# A minibinder against a putative SPP1-family phage head-tail adaptor

The target was a putative phage head-tail adaptor of the SPP1 family, from Hymenobacter.

Target sequence: MGRVAAGNLTERLSLLNPSAPVPDGRGGFLPGVATSPLVVRASVRQLSGLEVLRLGQVLGTSVVEFTIRYTDAVNTTTKLRWSGRSYGVRQVVHDPRREFTVLTAVDNGTVGG

Starting binder: HNNKEIHEELRDLLDWIWEIFQGAYAEKLKDLFEEMEKAAAKALENDDDEEEQKIYEKYFEKARKRQEEEQQ

Modelled complex:
């Protein structure tokens, strides 16, 4: 029964939740200012090719598992930034004890971006 | 962590935020986010995660209010 210890959360992960567009008063919309970024401590695990396939992704896709302290502030529309790369959230899993949240994240594919 | 690494990390975060705002608001909000970067750098130098987070919240609230005022 292994649990992620707080000492293993050494990486800095940035989370940003998109905000809804705001009406411009003329029947159109402007981009809304996002909520503030959340910078959290995470542990990072690159998924193997077999794990990537089981998630329905194409081989060669970079898929990363981020483990962070439990939070309700993340969902599948949350944008992530880690180590100069952007990720979308594919899956959010909260452990039964509500101590950690595990994010399965897919690299957006922009090389050098 | 040295000063160069702190500023490089904050610059990456700011650039990523600019991408998300689609660049359209960058000039109107530039002064606020430059102030945010300077304040957050001090929090990072002090290894103060809580203060860093408060700074982001403060400046994003200011940015949101400025956006709302411009719509009136």
């Amino acid at each position: 029964m292994g649990r992620v210890a707080a000492g293993n959360l050494t990486e800095r992960l940035s989370l940003l939740n998109p905000s809804a567009p705001v009406p411009d008063g003329r029947g159109g919309f402007l981009p809304g200012v996002a909520t503030s970024p959340l910078v959290v401590r995470a542990s990072v695990r690159q998924l193997s090719g077999l794990e990537v396939l089981r998630l329905g992704q194409v081989l060669g896709t970079s898929v990363v598992e981020f483990t962070i302290r439990y939070t309700d502030a993340v969902n599948t529309t949350t944008k992530l930034r880690w180590s100069g790369r952007s990720y979308g959230v594919r899956q959010v899993v909260h452990d039964p004890r509500r101590e950690f949240t595990v994010l399965t994240a897919v690299d957006n594919g922009t090389v050098g971006g | 962590h040295n000063n160069k690494e702190i500023h490089e990390e904050l610059r990456d975060l700011l650039d990523w935020i600019w991408e998300i705002f689609q660049g359209a608001y960058a000039e109107k909000l530039k002064d606020l986010f430059e102030e945010m970067e300077k304040a957050a750098a001090k929090a990072l130098e002090n290894d103060d995660d809580e203060e860093e987070q408060k700074i982001y919240e403060k400046y994003f609230e200011k940015a949101r209010k400025r956006q709302e005022e411009e719509q009136q």

Every structure and binding outcome here came from prediction, and nothing was measured.

## Helices 1 and 3 along the target's strands and loops

The first variant made Asp12Ser, Gln53Tyr and Phe60Trp in the starting binder, the initial reference. Asp12, on helix 1, had formed a salt bridge with target Arg81. On helix 3, Gln53 had hydrogen-bonded to the backbone of target Pro37 and Val39 and rested on Leu38, while Phe60 covered target Thr35, Ser36 and Pro37. Predicted affinity fell sharply, and the binder could not be placed reliably. Tyrosine probably could not reproduce the amide's hydrogen bonds, and tryptophan may have been too bulky, but the effects were not separated.

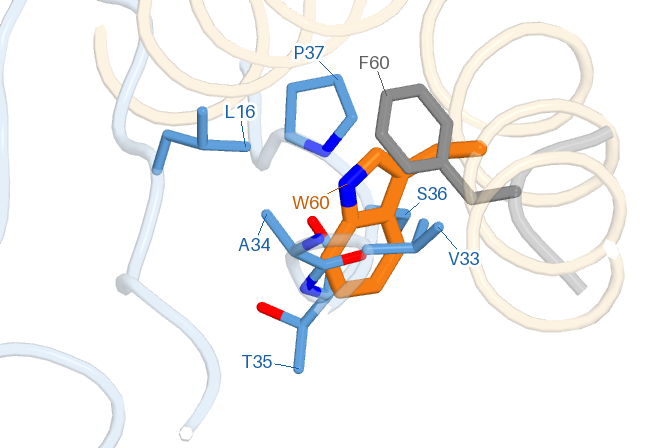
Phe60Trp laid onto the reference pose near target Thr35, Ser36 and Pro37, with the old side chain gray, the new one orange and target residues blue. Only one of the repeated predictions is pictured each time, with dashes for its possible hydrogen bonds; the description keeps to bonds found in a majority of the models.

Next came Asp12Gly, Asp15Lys and Glu57Asn. Asp12 had paired with target Arg81, Asp15 had no lasting partner, and Glu57 on helix 3 had grazed target Ser36. This variant ranked higher and became the reference. Asn57 now hydrogen-bonded to Ser36. Gly12 hardly reached Arg81, but binder Glu9 took over that salt bridge, leaving target Arg12. Binder Ile17 settled against target Leu16 and Pro37, while binder Tyr25 lost its hydrogen bond to target Pro31. The new polar and nonpolar contacts plausibly outweighed the losses, though no single substitution could be credited.

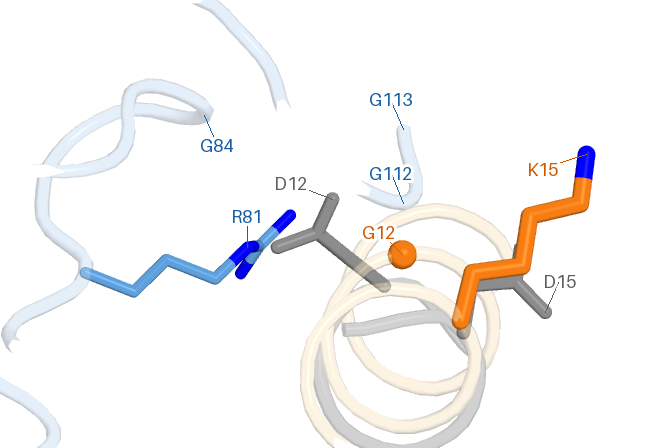
Asp12Gly and Asp15Lys, with target Arg81, Gly84, Gly112 and Gly113.

Ile20Asp and Gln53Met altered both helices. Ile20 had nestled among target Leu16, Pro18 and Lys79, and Gln53 had held the backbone of target Pro37 and Val39. The pair was computed to be strongly unfavorable, with no dependable binding mode. Either could have been responsible: aspartate brought a charge to a largely nonpolar contact, and methionine lacked glutamine's hydrogen-bonding amide.

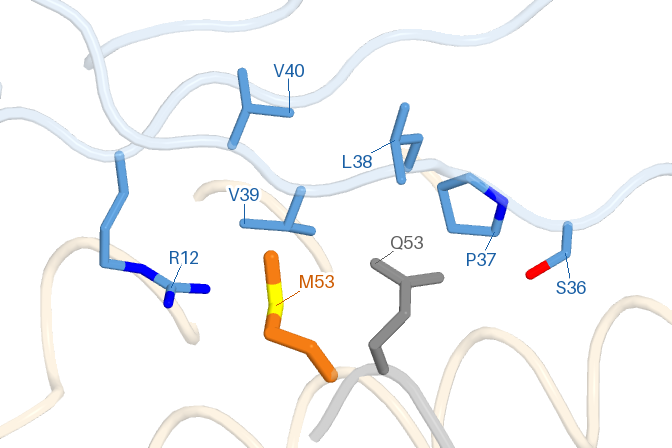
Gln53Met laid onto the reference pose beside target Pro37, Leu38 and Val39.

Gly12Tyr, Phe60Gln and Gln71Gly followed. Gly12 had sat at the edge of target Arg81, and Phe60 had spanned target Ala34 through Pro37. Gln71, at the end of helix 3, had touched target Leu30 and hydrogen-bonded to the Pro31 backbone. Predicted affinity decreased greatly, and the complex was poorly defined. Losing both the ring and the terminal contact probably loosened helix 3, although the added bulk at position 12 may also have mattered.

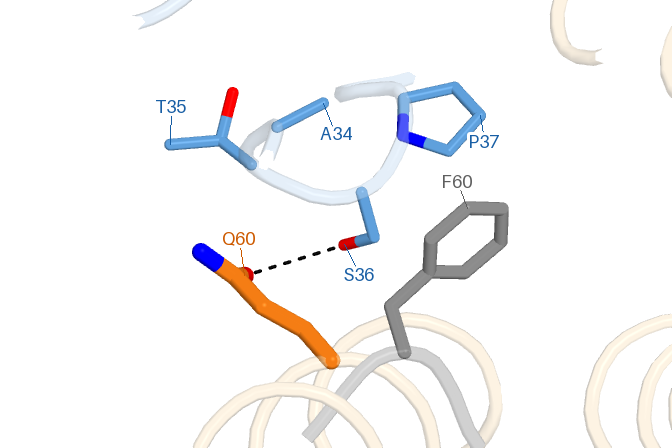
Phe60Gln, with target Ala34, Thr35, Ser36 and Pro37.

## Charged positions around the interface

Gly12Glu was paired with Asp49Glu. Gly12 had only skimmed target Arg81, whereas Asp49, early in helix 3, had formed a salt bridge with target Arg41. The variant ranked far lower. Yet Glu49 kept that bridge, Glu12 remained marginal to Arg81, and binder Gln67 gained a hydrogen bond to the backbone of target Val33. The contacts did not explain the loss.

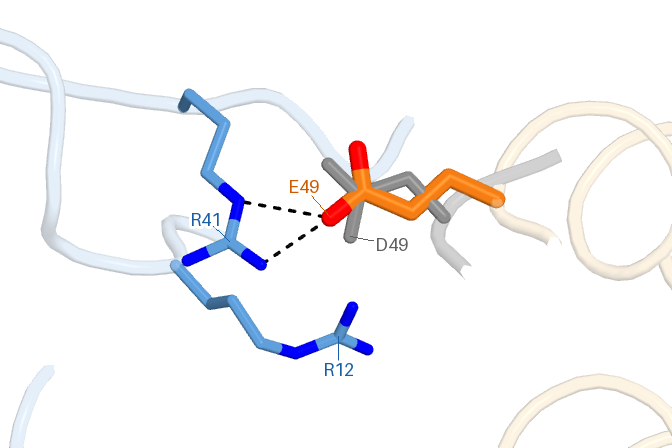
Asp49Glu, with target Arg12 and Arg41.

Lys15Leu and Glu19Arg replaced helix 1 residues that had no persistent target contact in this reference. Together they were predicted to diminish binding severely. Leu15 found no partner, and Arg19 merely brushed target Val111. The contacts offered no clear cause, though exposed nonpolar surface or a poorly placed positive charge could have contributed.

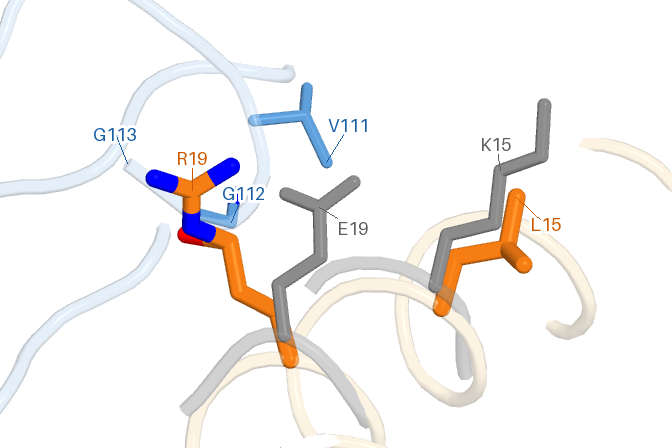
Glu19Arg and Lys15Leu, with target Val111, Gly112 and Gly113.

## The target's long loop and the region around its Arg81

The next variant carried Phe21Met and Gln71Tyr. Phe21, at the end of helix 1, had lain against target Val33, Ala34 and Thr35, and Gln71 had met target Leu30 and the Pro31 backbone. Predicted affinity rose, and both substitutions passed into the new reference. Met21 retained Val33 and Ala34. Tyr71 preserved the hydrogen bond to Pro31 while spreading across target Val22, Leu30, Pro31 and Val33. A ring bearing a hydroxyl seemed well suited to this nonpolar patch with accessible backbone, although Met21 may have shared in the gain.

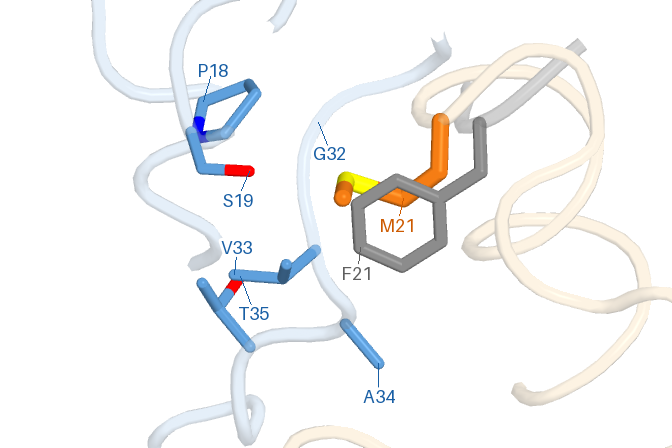
Phe21Met, with target residues including Val33, Ala34 and Thr35.

Gln22Asp, Glu51Ala and Tyr71Asn were then combined. Gln22, in the loop after helix 1, had lightly touched target Pro31. Glu51 had no regular partner, and Tyr71 had covered the patch around target Leu30. Predicted affinity was essentially unchanged, so the reference stayed. Asn71 kept only Leu30, while Asp22 made firmer contact with Pro31, perhaps offsetting the lost ring.

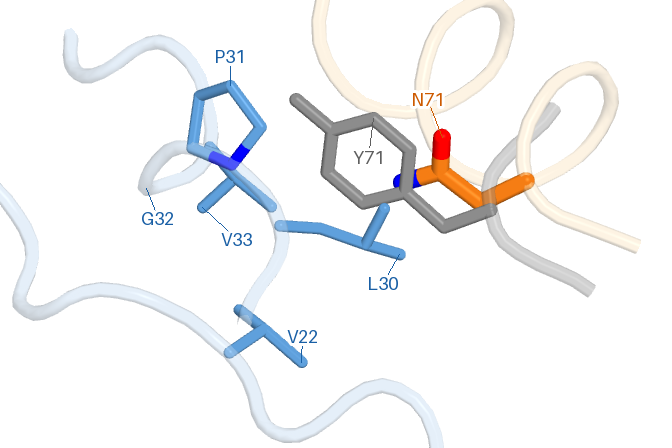
Tyr71Asn, with target Val22, Leu30, Pro31 and Val33.

Another variant joined Leu13Glu to Tyr71Asn. Leu13, on helix 1, had made glancing contact with target Ser14, Pro37 and Arg81, while Tyr71 lay on the long loop. The combination was computed to be highly unfavorable, and the binder shifted. Glu13 formed a salt bridge with Arg81 and a hydrogen bond to the backbone of target Gly84, but binder Glu9 lost Arg81. Binder Trp16 left target Ser14 and Lys79 and leaned onto Ser86, and Asn71 had no stable contact. The new polar contacts apparently came at the expense of a better arrangement.

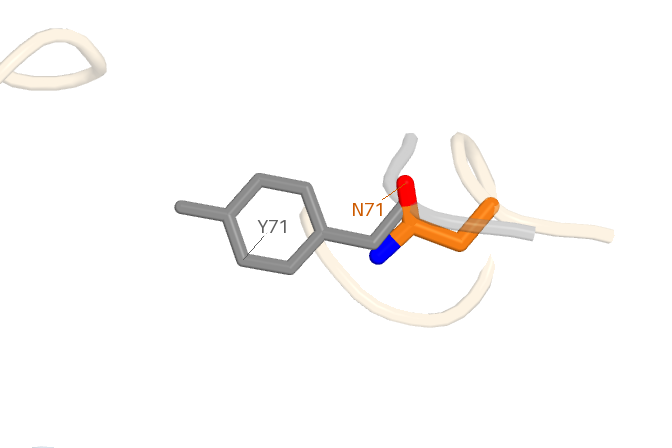
Tyr71Asn, with the old binder laid onto the new pose and no target residue near enough to draw.

Asp31Pro was also tried with Tyr71Asn. Asp31, on helix 2, had no consistent contact with the target, whereas Tyr71 had engaged target Val22, Leu30, Pro31 and Val33. This variant ranked lower. Neither new residue held the target, and binder Gln67 lost its hydrogen bond to the backbone of target Ala34. A looser grip on the loop was a likely cause, and proline may also have strained helix 2.

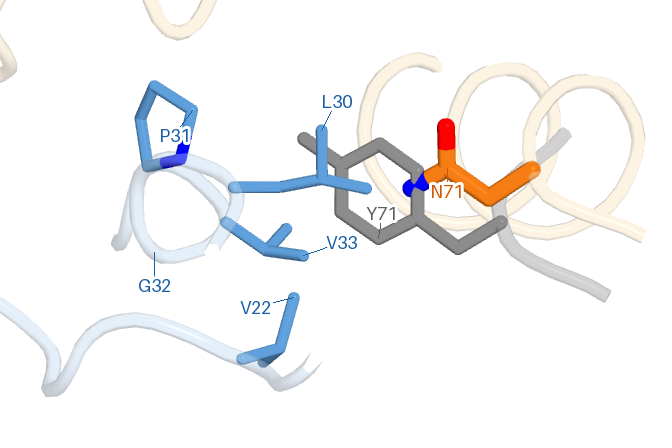
Tyr71Asn beside target Val22 and Leu30 through Val33.

Glu9Asp, Leu13Glu and Arg66Lys came next. Glu9 had bridged to target Arg81, Leu13 had bordered target Ser14, Pro37 and Arg81, and Arg66 had no steady partner. Predicted affinity fell steeply, and no convincing placement emerged. Aspartate may have been too short for the salt bridge, and a charge replacing Leu13 may have disturbed local packing.

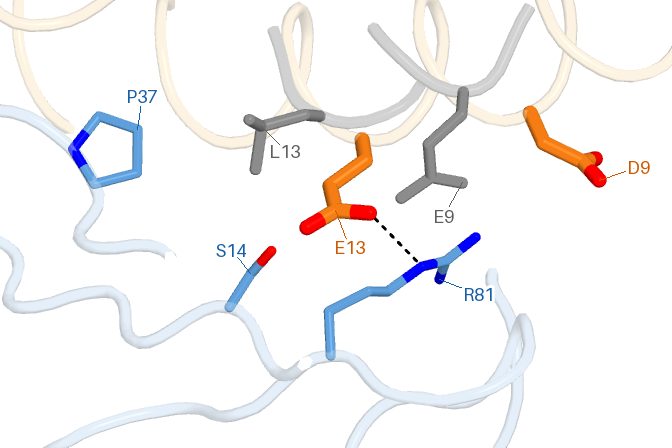
Leu13Glu and Glu9Asp, with target Ser14, Pro37 and Arg81.

Arg66Lys and Tyr71Asn both lay on helix 3, where Arg66 had been free of the target and Tyr71 had covered the loop patch. Predicted affinity decreased. Lys66 remained unengaged and Asn71 reached only target Leu30, although binder Gln67 gained a hydrogen bond to the backbone of target Gly32. Since Arg66Lys was conservative and outside the interface, the missing tyrosine was the likelier cause.

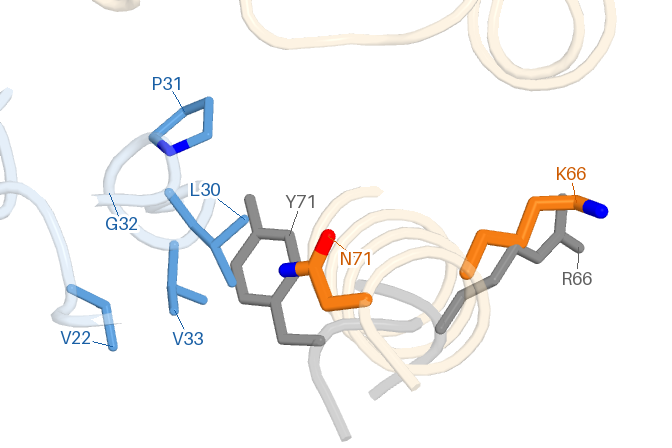
Tyr71Asn and Arg66Lys, with target Val22, Leu30, Pro31 and Val33.

Glu9Asp and Tyr25Ser shortened the salt-bridge partner of target Arg81 and trimmed a binder loop residue that no longer held the target. The pair was predicted to diminish binding greatly. Asp9 scarcely reached Arg81, and Ser25 made no lasting contact. Binder Ile20 also lost target Pro18, and binder Gln67 and Tyr71 lost their hydrogen bonds to the target backbone. Glutamate's reach probably mattered, though Tyr25 might have supported the binder's own fold.

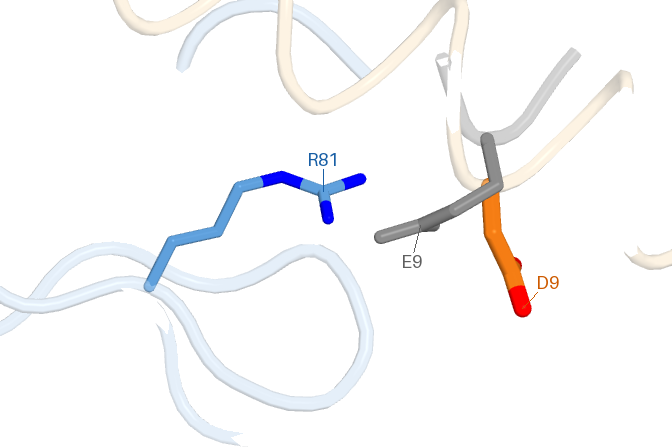
Glu9Asp beside target Arg81.

Gln22Asp, Glu45Leu and Tyr71Asn formed the next variant. Gln22 had grazed target Pro31, Glu45 on helix 2 had no regular contact, and Tyr71 had spanned the loop patch. The variant ranked about level with the reference and was not carried forward. Asp22 again pressed against Pro31, Asn71 kept only target Leu30, and Leu45 stayed unengaged. Tyr71Asn had now been tolerated twice, both times with Gln22Asp, which suggested compensation without isolating it.

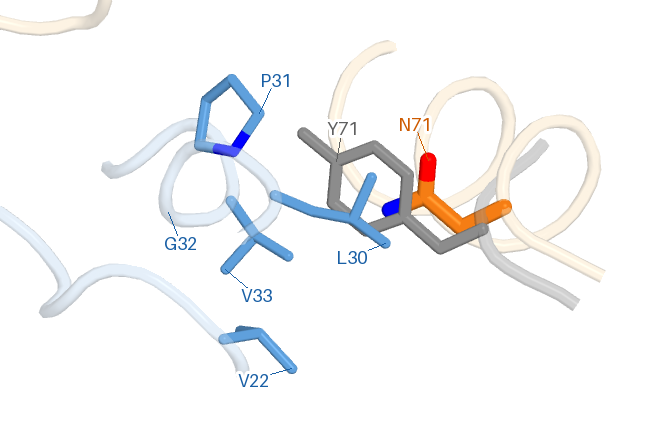
Tyr71Asn, shown with target Val22, Leu30, Pro31, Gly32 and Val33.

## The nonpolar face of helix 1 and the tip of helix 3

Glu9Gln, Ile20Leu and Leu44Val were made together. Glu9 had paired with target Arg81, Ile20 had fitted against target Leu16, Pro18 and Lys79, and Leu44 on helix 2 had just reached target Arg12. A large decrease in predicted affinity followed. Neutral Gln9 formed no salt bridge, Leu20 lost Pro18, and Val44 remained marginal. Binder Glu52 gained contact with target Val39, but binder Tyr71 lost target Val22, and both it and Gln67 lost their hydrogen bonds to the target backbone. Small changes in charge and shape may thus have unsettled distant parts of the interface.

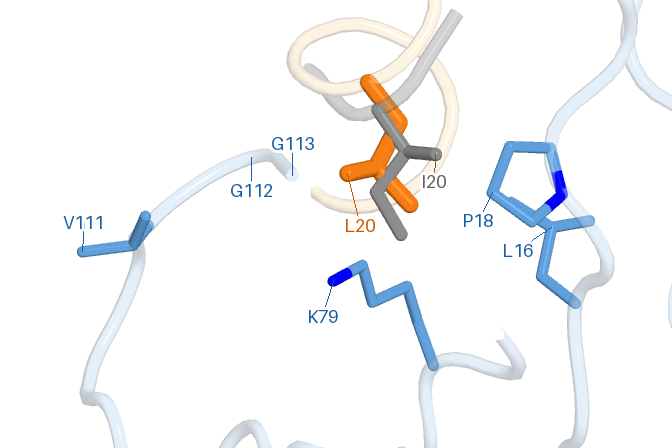
Ile20Leu, with target residues including Leu16, Pro18 and Lys79.

Gln22Trp accompanied Tyr71Asn in another variant. Both old residues had met target Pro31, Gln22 faintly and Tyr71 through packing and a hydrogen bond. The variant ranked far lower, and its position on the target was uncertain. Unlike aspartate, tryptophan may have crowded the loop while the tyrosine's support was missing.

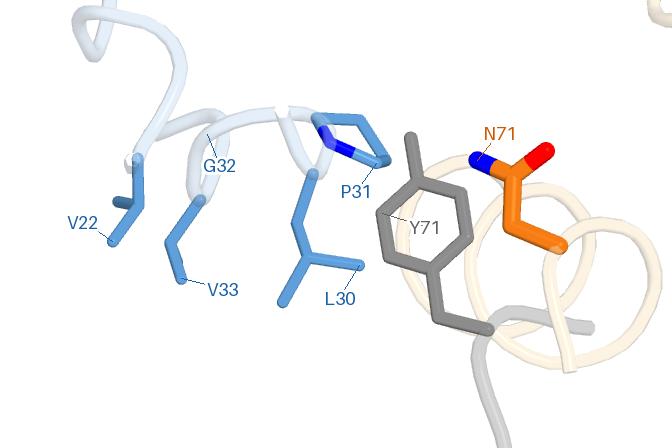
Tyr71Asn near target Val22, Leu30, Pro31 and Val33.

Lys15Gln, Trp16Glu and Gln67Tyr were also combined. Lys15 had no fixed partner, but Trp16 had lain across target Ser14, Leu16, Lys79, Leu80 and Arg81 and hydrogen-bonded to Ser86. Gln67 had touched target Val33 and bonded to the Ala34 backbone. The set was computed to be very unfavorable and gave no trustworthy complex. Replacing the broad indole with a carboxylate was the most plausible cause, though losing the Gln67 amide could have added to it.

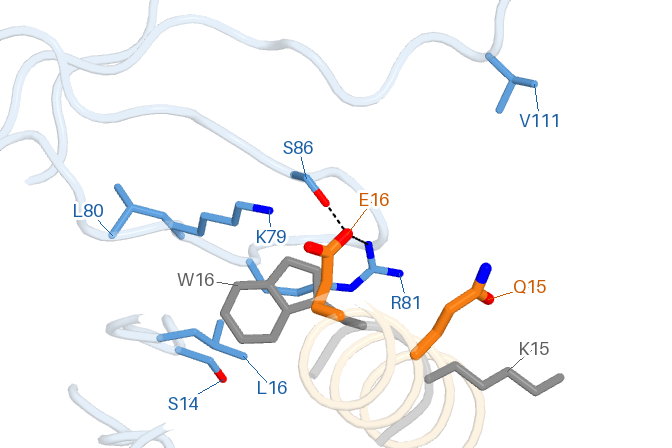
Trp16Glu and Lys15Gln, with target Ser14, Leu16, Lys79, Leu80, Arg81 and Ser86.

## The interface as a whole

The best design was the reference carrying Asp12Gly, Asp15Lys, Phe21Met, Glu57Asn and Gln71Tyr. It ranked far higher than the start, and its interface was predicted with confidence.

Final binder: HNNKEIHEELRGLLKWIWEIMQGAYAEKLKDLFEEMEKAAAKALENDDDEEEQKIYNKYFEKARKRQEEEYQ

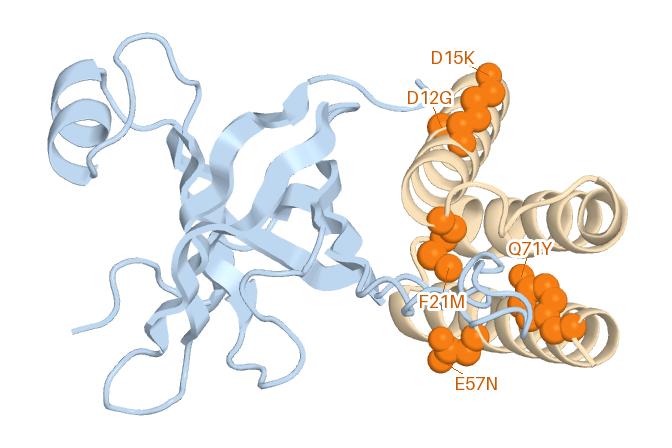
The final complex, with the target pale blue, the binder pale orange and side chains that differ from the start as orange spheres.

On helix 1, the predictions favored a nonpolar face: Trp16 across the target's strands, Ile17 and Ile20 around target Leu16, and Met21 against target Val33 and Ala34. On helix 3, they favored aromatic rings, with Tyr56 and Phe60 near target Pro37 and Tyr71 on the patch around target Leu30. Amides supplied hydrogen bonds between those rings, Gln53 and Gln67 to the target backbone and Asn57 to target Ser36. Binder acids met the target's arginines, Glu9 pairing with Arg81, Asp47 and Asp49 with Arg41, and Glu52 with Arg12.

Because substitutions always came in groups, the lessons for individual positions remained inferences. The predictions disfavored variants that put acids at binder positions 13, 16 or 20, shortened or neutralized Glu9, or replaced Gln53 or Phe60. Exchanging Tyr71 for asparagine was tolerated only alongside Asp22. Overall, they favored closely fitted nonpolar side chains, amides facing exposed backbone, and acids placed to reach the target's arginines.